# Reading a minibinder's interface with an HNH nuclease domain-containing protein

Target, an HNH nuclease domain-containing protein from Microbacteriaceae, or possibly one domain of it: MIGPKVAQPTASEELRAYALVLERDEERCQRCWRGAVVHRDHRQNRSQGGLTLASNLHLLCPECHEWKTDNGPDAWHDGWGVPGWARPAEYPARRWLRTQVGTLRQAWVLLDDDGGWREISADEARRRMEGGGG

Starting minibinder, 88 residues: NAEEMLKLIIQDAKDIREFAEELLEKVKNFKKKVKKFLRKGGKDKKEKKRLKREAAQLKVEYNILVDNIKKLGKFMEKFEKEVAKELQ

Modelled complex:
Amino acid sequence: MIGPKVAQPTASEELRAYALVLERDEERCQRCWRGAVVHRDHRQNRSQGGLTLASNLHLLCPECHEWKTDNGPDAWHDGWGVPGWARPAEYPARRWLRTQVGTLRQAWVLLDDDGGWREISADEARRRMEGGGG
Amino acid sequence: NAEEMLKLIIQDAKDIREFAEELLEKVKNFKKKVKKFLRKGGKDKKEKKRLKREAAQLKVEYNILVDNIKKLGKFMEKFEKEVAKELQ
């Protein structure tokens, strides 16, 4: 059974999503962790129906954004994009997680629309990326 | 307390080991890509650009690994001080 489609966000909801993502992603590029110039990137392109909601956004610097654009499906499978058939909140994302010691480890997560995330295993990430149906 | 700090140190060391193992695998795969590129004559401009970007990303990940080791080292100093306090 397929659930209802996500409604188009209002302008206010889009502004909320942008603010949530800045805080969630610590104003850093989620691929290279640089804190300089970063952009809010739509994981699933707007041309494919990707919405401006926190589950479909992450911060990338210009270099990593260009890399994602140039590497299409490879970027999806590496956790930096979402194909048009998938729902962003159900498609795995890569991100750096800060430990209590202050170190960084890279993990697979699912992003929600409230600025949160939950960690998933590499096996679950692979299964979700291989699933073509929903 | 020192026991809780030790548990964090052990877990973080395991995380750093896993990170290093994953990075090594990426470097080995990159070496194979470079060898293939050179065997084909080294003239494909698009592939050359991709390899340069991959090398830059590998360097970034290496620098994060080094920083992790340094941060764990600073935490170990705090742990040493905490043990000394508990043994007084």

The site includes target strands carrying Trp96, Thr99, Thr103 and Leu104, with Gln100 and Val101 in the loop between them. It continues across a loop bearing Arg31 and Cys32 to a helix with the acidic Glu66 and Asp70. The binder meets this surface with two helices.

Every structure and every effect on binding described here is computed, not measured. Each variant is made from the current lead and compared with it, beginning with the starting design.

## Around the target's Gln100 and Val101 loop

Binder Leu8, in helix 1, rests against target Gln100. What does L8H do?

Prediction: Computed binding is weaker, and leucine stays. His8 still meets Gln100, so the contacts do not explain the loss. A small, polar ring may cover this spot less well.

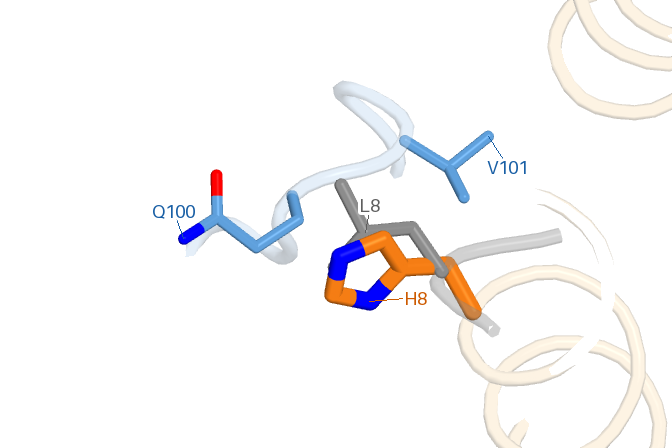
L8H near target Gln100 and Val101, with the old side chain gray, the new one orange and target residues blue. In every panel, a dashed line is a polar contact in that particular model; a bond that most other predictions lack is treated as absent in the text.

In helix 2, binder Val60 touches target Cys32, and binder Phe75 covers target Val101. What if V60A and F75E accompany L8H, beside target Gln100?

Prediction: Modelled binding is much weaker, and the set is dropped. Ala60 and Glu75 keep their partners, but His8 only grazes Gln100. Binder Asp12 loses its hydrogen bonds to target Thr99 and Thr103 and its contact with Val101. A charge against nonpolar valine may unsettle this region, though the variant cannot single out a cause.

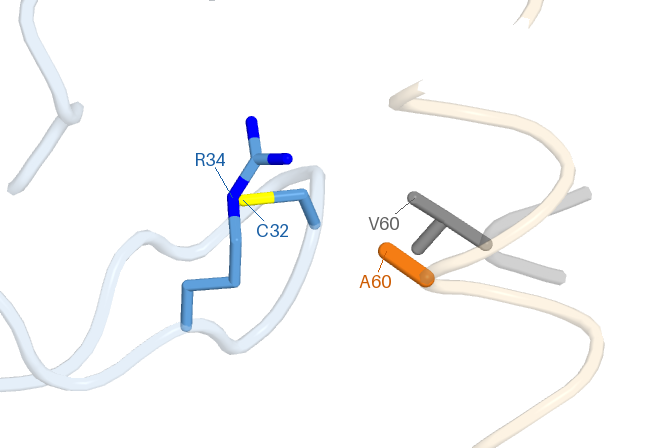
V60A with target Cys32 and Arg34.

F75Y adds a hydroxyl to the binder ring lying on target Val101. How does it fare?

Prediction: Expected binding is about the same, and phenylalanine stays. Tyr75 also lies on Val101, which suggests that the ring matters and the hydroxyl adds little.

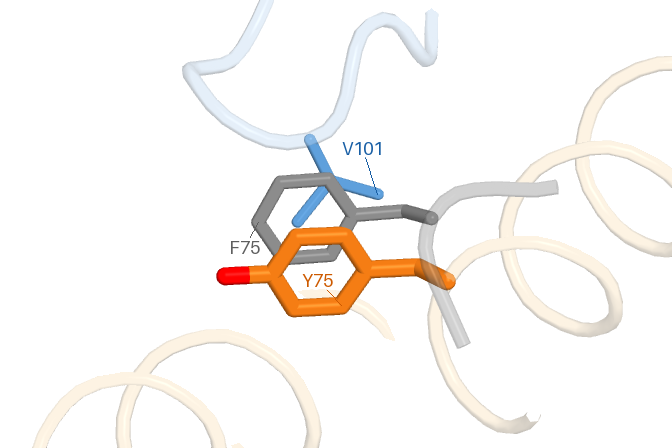
F75Y beside target Val101.

## The target's strands and neighboring loops

Binder Asn68, in helix 2, fits against target Thr103 and Leu104 and hydrogen-bonds to the Leu104 backbone. What follows from N68F?

Prediction: Computed binding is far weaker, with no reliable placement of the binder, so Asn68 stays. An amide can pair with a strand's exposed backbone. Phenylalanine cannot, and it may also be too bulky here.

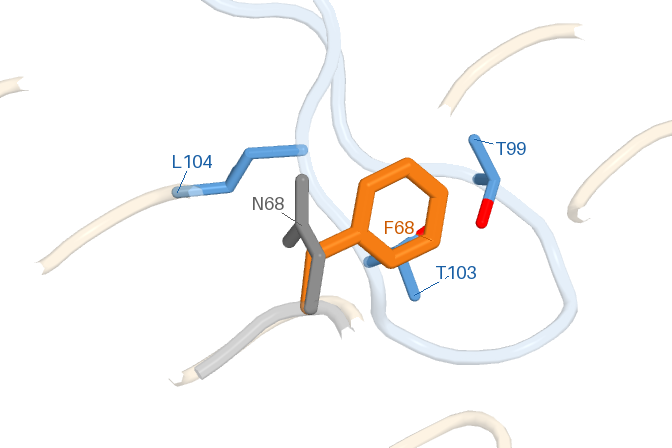
N68F laid onto the current lead's pose, with target Thr99, Thr103 and Leu104.

Binder Phe19, in helix 1, leans on target Trp96. What happens with F19I?

Prediction: The replacement weakens predicted binding and is not kept. Ile19 still touches Trp96, but binder Lys49 and Arg53 lose salt bridges to target Glu66 and Asp70, respectively, and binder Gln57 loses its hydrogen bond to the target Arg31 backbone. Binder Arg50 now pairs with Asp70, while binder Lys26 approaches the similarly charged Arg31. Exchanging a flat ring for a branched chain may shift how the whole binder sits.

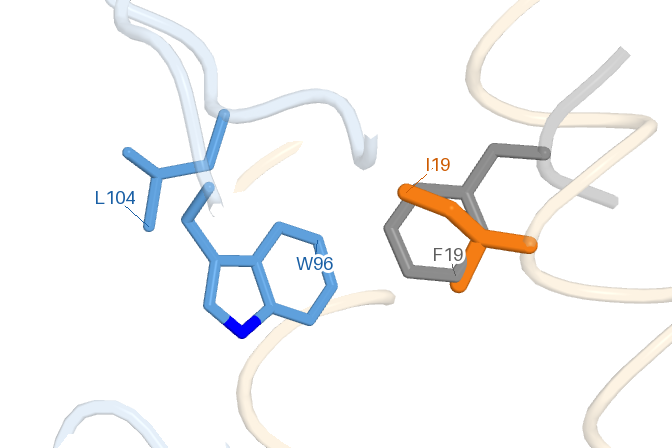
F19I with target Trp96 and Leu104.

F75Q puts an amide where the binder's ring meets target Val101. What is the effect?

Prediction: Modelled binding becomes much weaker, and the bound arrangement is uncertain. Phe75 remains. Flexible, polar glutamine probably makes a poor cover for valine's methyl groups.

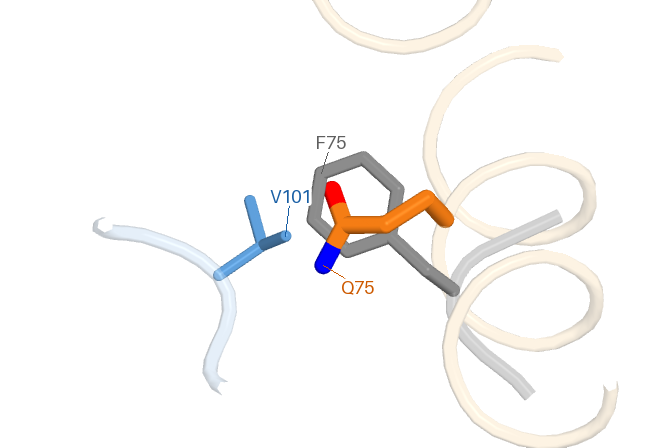
F75Q with target Val101.

Binder Ala56, in helix 2, has no steady target contact, while Val60 meets target Cys32 and Asn68 meets target Thr103 and Leu104. What do A56R, V60K and N68Y do together?

Prediction: Expected binding is far weaker, no dependable pose emerges, and none is kept. All three enlarge side chains along one helix, so crowding is plausible, but their effects cannot be separated here.

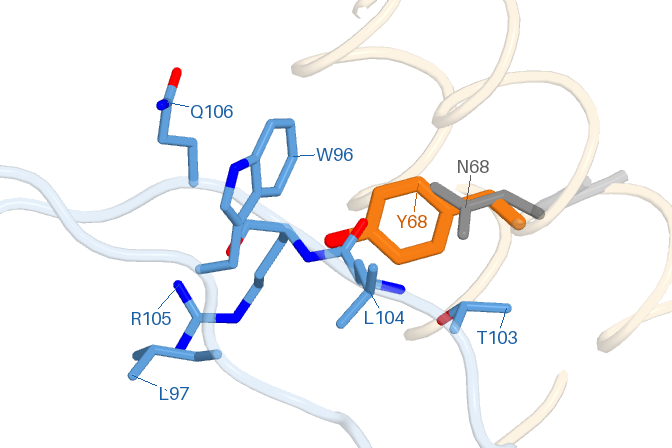
N68Y from the combined variant, laid onto the current lead's pose, with target Trp96, Thr103, Leu104 and Arg105.

What does N68Y do alone, replacing the binder amide bonded to the target Leu104 backbone?

Prediction: Again computed binding is much weaker and the pose is unresolved, so Asn68 stays. This replacement is enough to cause a large loss, which leaves A56R and V60K unjudged. Tyrosine's hydroxyl probably lies too far out to stand in for the amide, and its ring may crowd the strand.

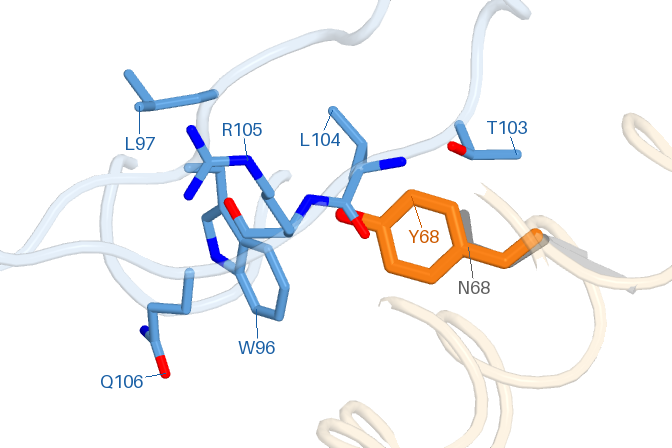
N68Y alone, laid onto the current lead's pose, with target Trp96, Thr103, Leu104 and Arg105.

F75W enlarges the binder's aromatic surface over target Val101. How does the variant compare?

Prediction: Modelled binding is essentially unchanged, and the current lead stands. Trp75 covers Val101 and adds a hydrogen bond to its backbone. That bond may do little more than replace bonds to water.

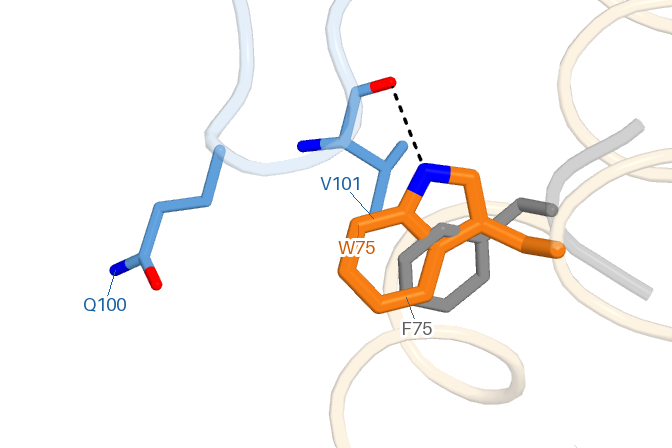
F75W with target Gln100 and Val101.

Binder Phe19 and Phe75 contact target Trp96 and Val101, respectively, while Arg50 in helix 2 just brushes target Asp70 and Asn71. What comes of combining F19I, R50H and F75M?

Prediction: Binding is expected to be far weaker, and the binder cannot be placed with confidence. The set is discarded. F19I is already unfavorable alone, and removing a second ring may compound that, but neither R50H nor F75M is isolated.

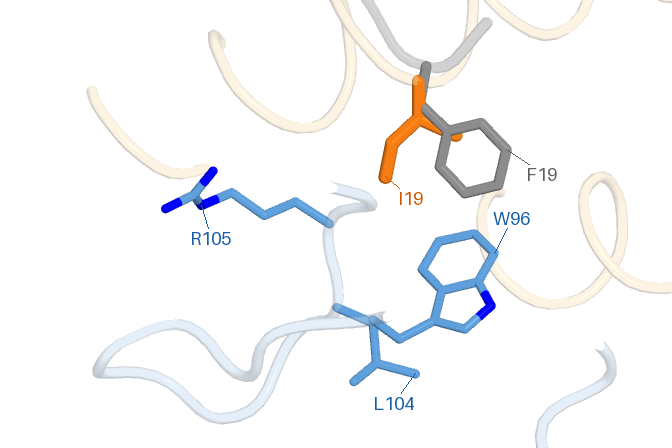
F19I from the combined variant, with target Trp96, Leu104 and Arg105.

L8W brings a large ring to where binder Leu8 touches target Gln100. What results?

Prediction: Computed binding holds about level, and Leu8 is retained. Trp8 keeps the Gln100 contact. Taken with histidine's result, this suggests that nonpolar surface matters more here than exact shape.

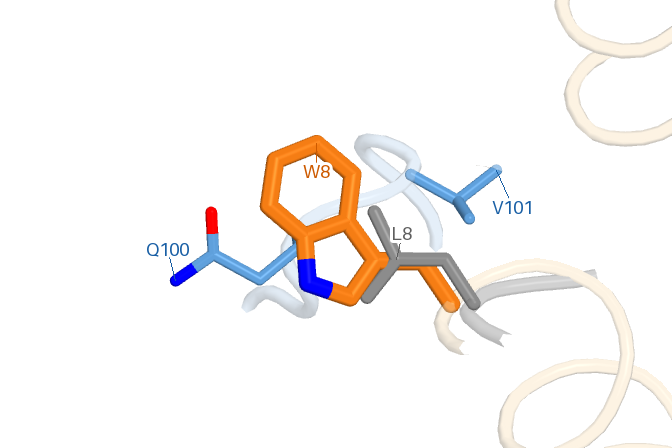
L8W with target Gln100 and Val101.

## From the target's loops to its acidic helix

V60A trims the binder side chain that touches target Cys32. What does it do on its own?

Prediction: Modelled binding is stronger, and this variant becomes the current lead. Ala60 still touches Cys32. Binder Arg53 gains contact with target Trp67, and binder Ile64 with target Trp33, while binder Asp15 leaves target Arg105. A smaller side chain probably lets helix 2 settle closer. The earlier loss with L8H and F75E therefore likely comes from those companions.

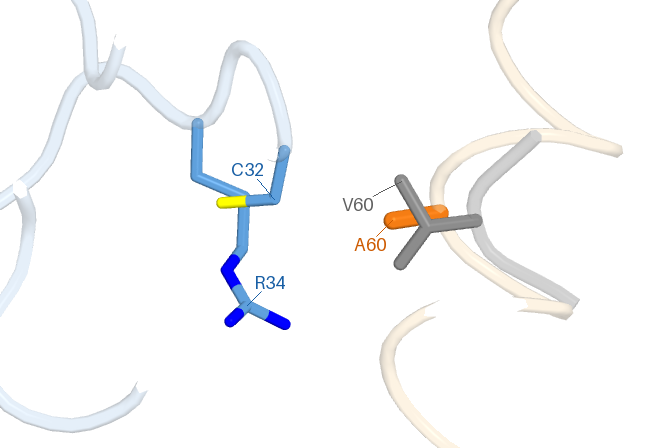
V60A alone, with target Cys32 and Arg34.

With Ala60 in place, binder Phe75 still lies on target Val101. What does F75Y do now?

Prediction: There is no clear change in expected binding, so Phe75 stays. Tyr75 keeps the same contact, and the two rings again appear interchangeable.

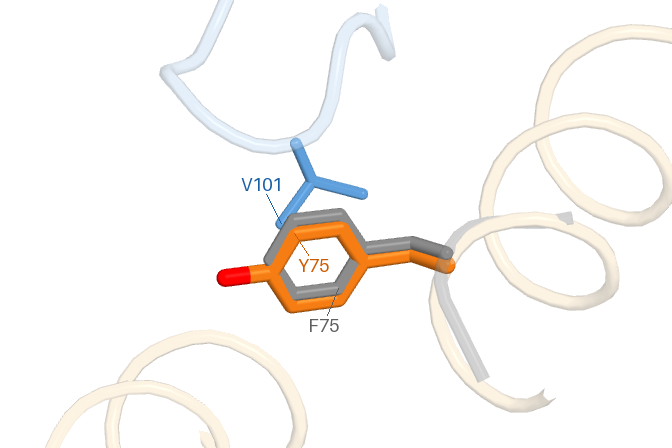
F75Y in the Ala60 binder, beside target Val101.

Binder Arg53, in helix 2, lies against target Glu66 and Trp67 and forms salt bridges with Glu66 and Asp70. How does R53Q fare?

Prediction: Computed binding strengthens, and Gln53 joins the current lead. It keeps the Trp67 contact and hydrogen-bonds to Asp70, while binder Lys49 gains a salt bridge to Asp70. The shorter, neutral amide may fit better while letting lysine serve both acids.

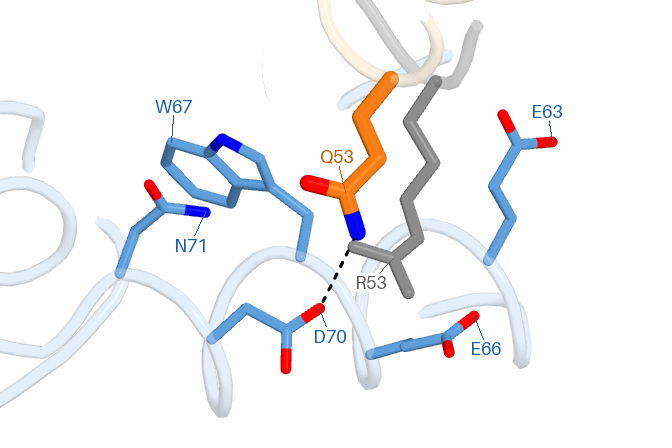
R53Q with target Glu63, Glu66, Trp67, Asp70 and Asn71.

## The binder's framework and the Val101 contact

Binder Phe30 in helix 1, and Met76 and Leu87 in helix 2, make no lasting target contact. What happens with F30H, M76S and L87A?

Prediction: Together they give stronger predicted binding, and all three enter the current lead. None of the new residues steadily touches the target, and binder Asp12 loses its packing against target Thr103 while keeping the hydrogen bond. The contacts do not explain the gain, and no single replacement can be credited.

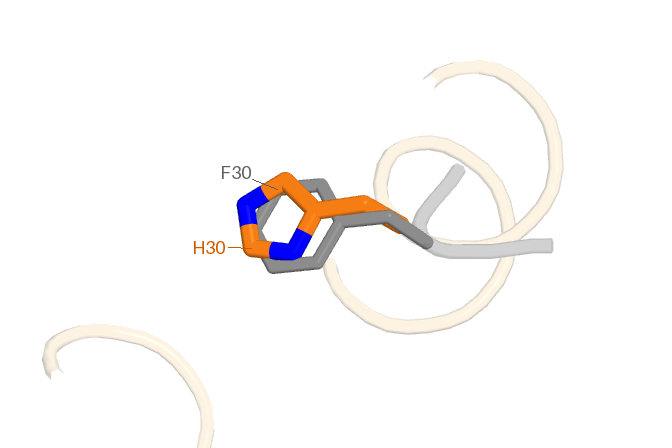
F30H, with no target residue close enough to be drawn.

F75I exchanges the binder ring on target Val101 for a branched, nonpolar chain. What is the result?

Prediction: Modelled binding is weaker, and Phe75 stays. Ile75 still touches Val101, and binder Leu8 now reaches it too. Binder Lys71 gains contact with target Thr103 and a hydrogen bond to the target Gly102 backbone. These additions apparently do not make up for a broad aromatic face.

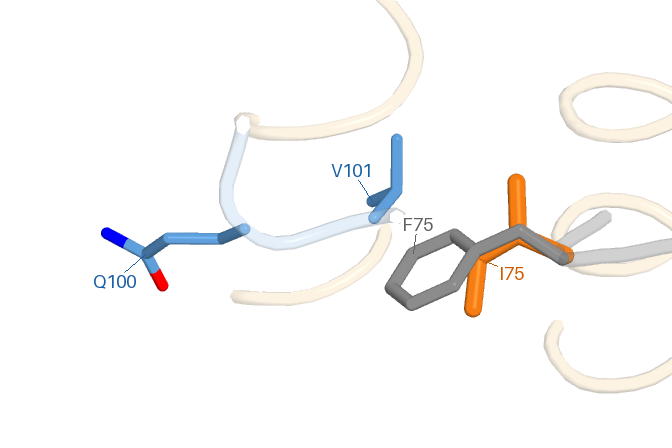
F75I with target Gln100 and Val101.

## The whole interface

The best design carries F30H, R53Q, V60A, M76S and L87A. Its predicted binding is much stronger than the starting design's, and its interface is modelled with confidence.

Final sequence: NAEEMLKLIIQDAKDIREFAEELLEKVKNHKKKVKKFLRKGGKDKKEKKRLKQEAAQLKAEYNILVDNIKKLGKFSEKFEKEVAKEAQ

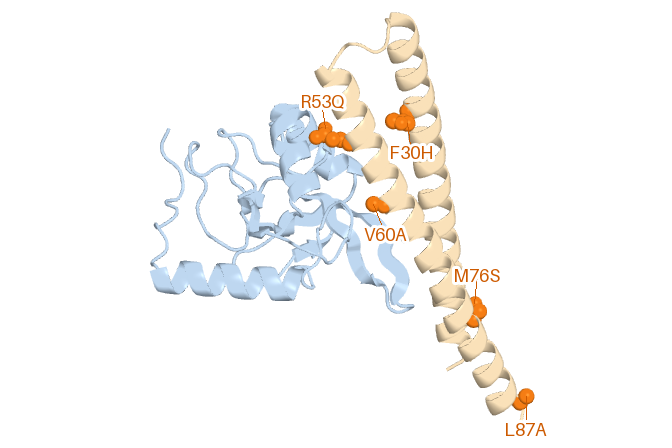
The final complex, with the target pale blue, the binder pale orange and side chains that differ from the start as orange spheres.

Along the target's strands and their connecting loop, the predictions favor an aromatic ring at binder position 75 over target Val101, phenylalanine at 19 against target Trp96, and leucine or tryptophan at 8 beside target Gln100. They favor the compact Asn68 for bonding to the target Leu104 backbone. Toward the acidic helix, they prefer a small alanine at binder position 60 against target Cys32, and neutral glutamine at 53 beside target Trp67 and Asp70.

Other binder residues contribute modelled contacts but are never varied. Asp12 bonds to target Thr99 and Thr103, Lys49 pairs with target Glu66 and Asp70, Gln57 bonds to target Arg31, and Ile64 nestles among target Trp33, Trp96 and Leu104.

On the binder, the predictions argue against phenylalanine or tyrosine at 68, glutamine or isoleucine at 75, isoleucine at 19 and histidine at 8. Overall, they favor keeping the rings that cover the target's nonpolar side chains and using compact residues where helix 2 runs close to its surface.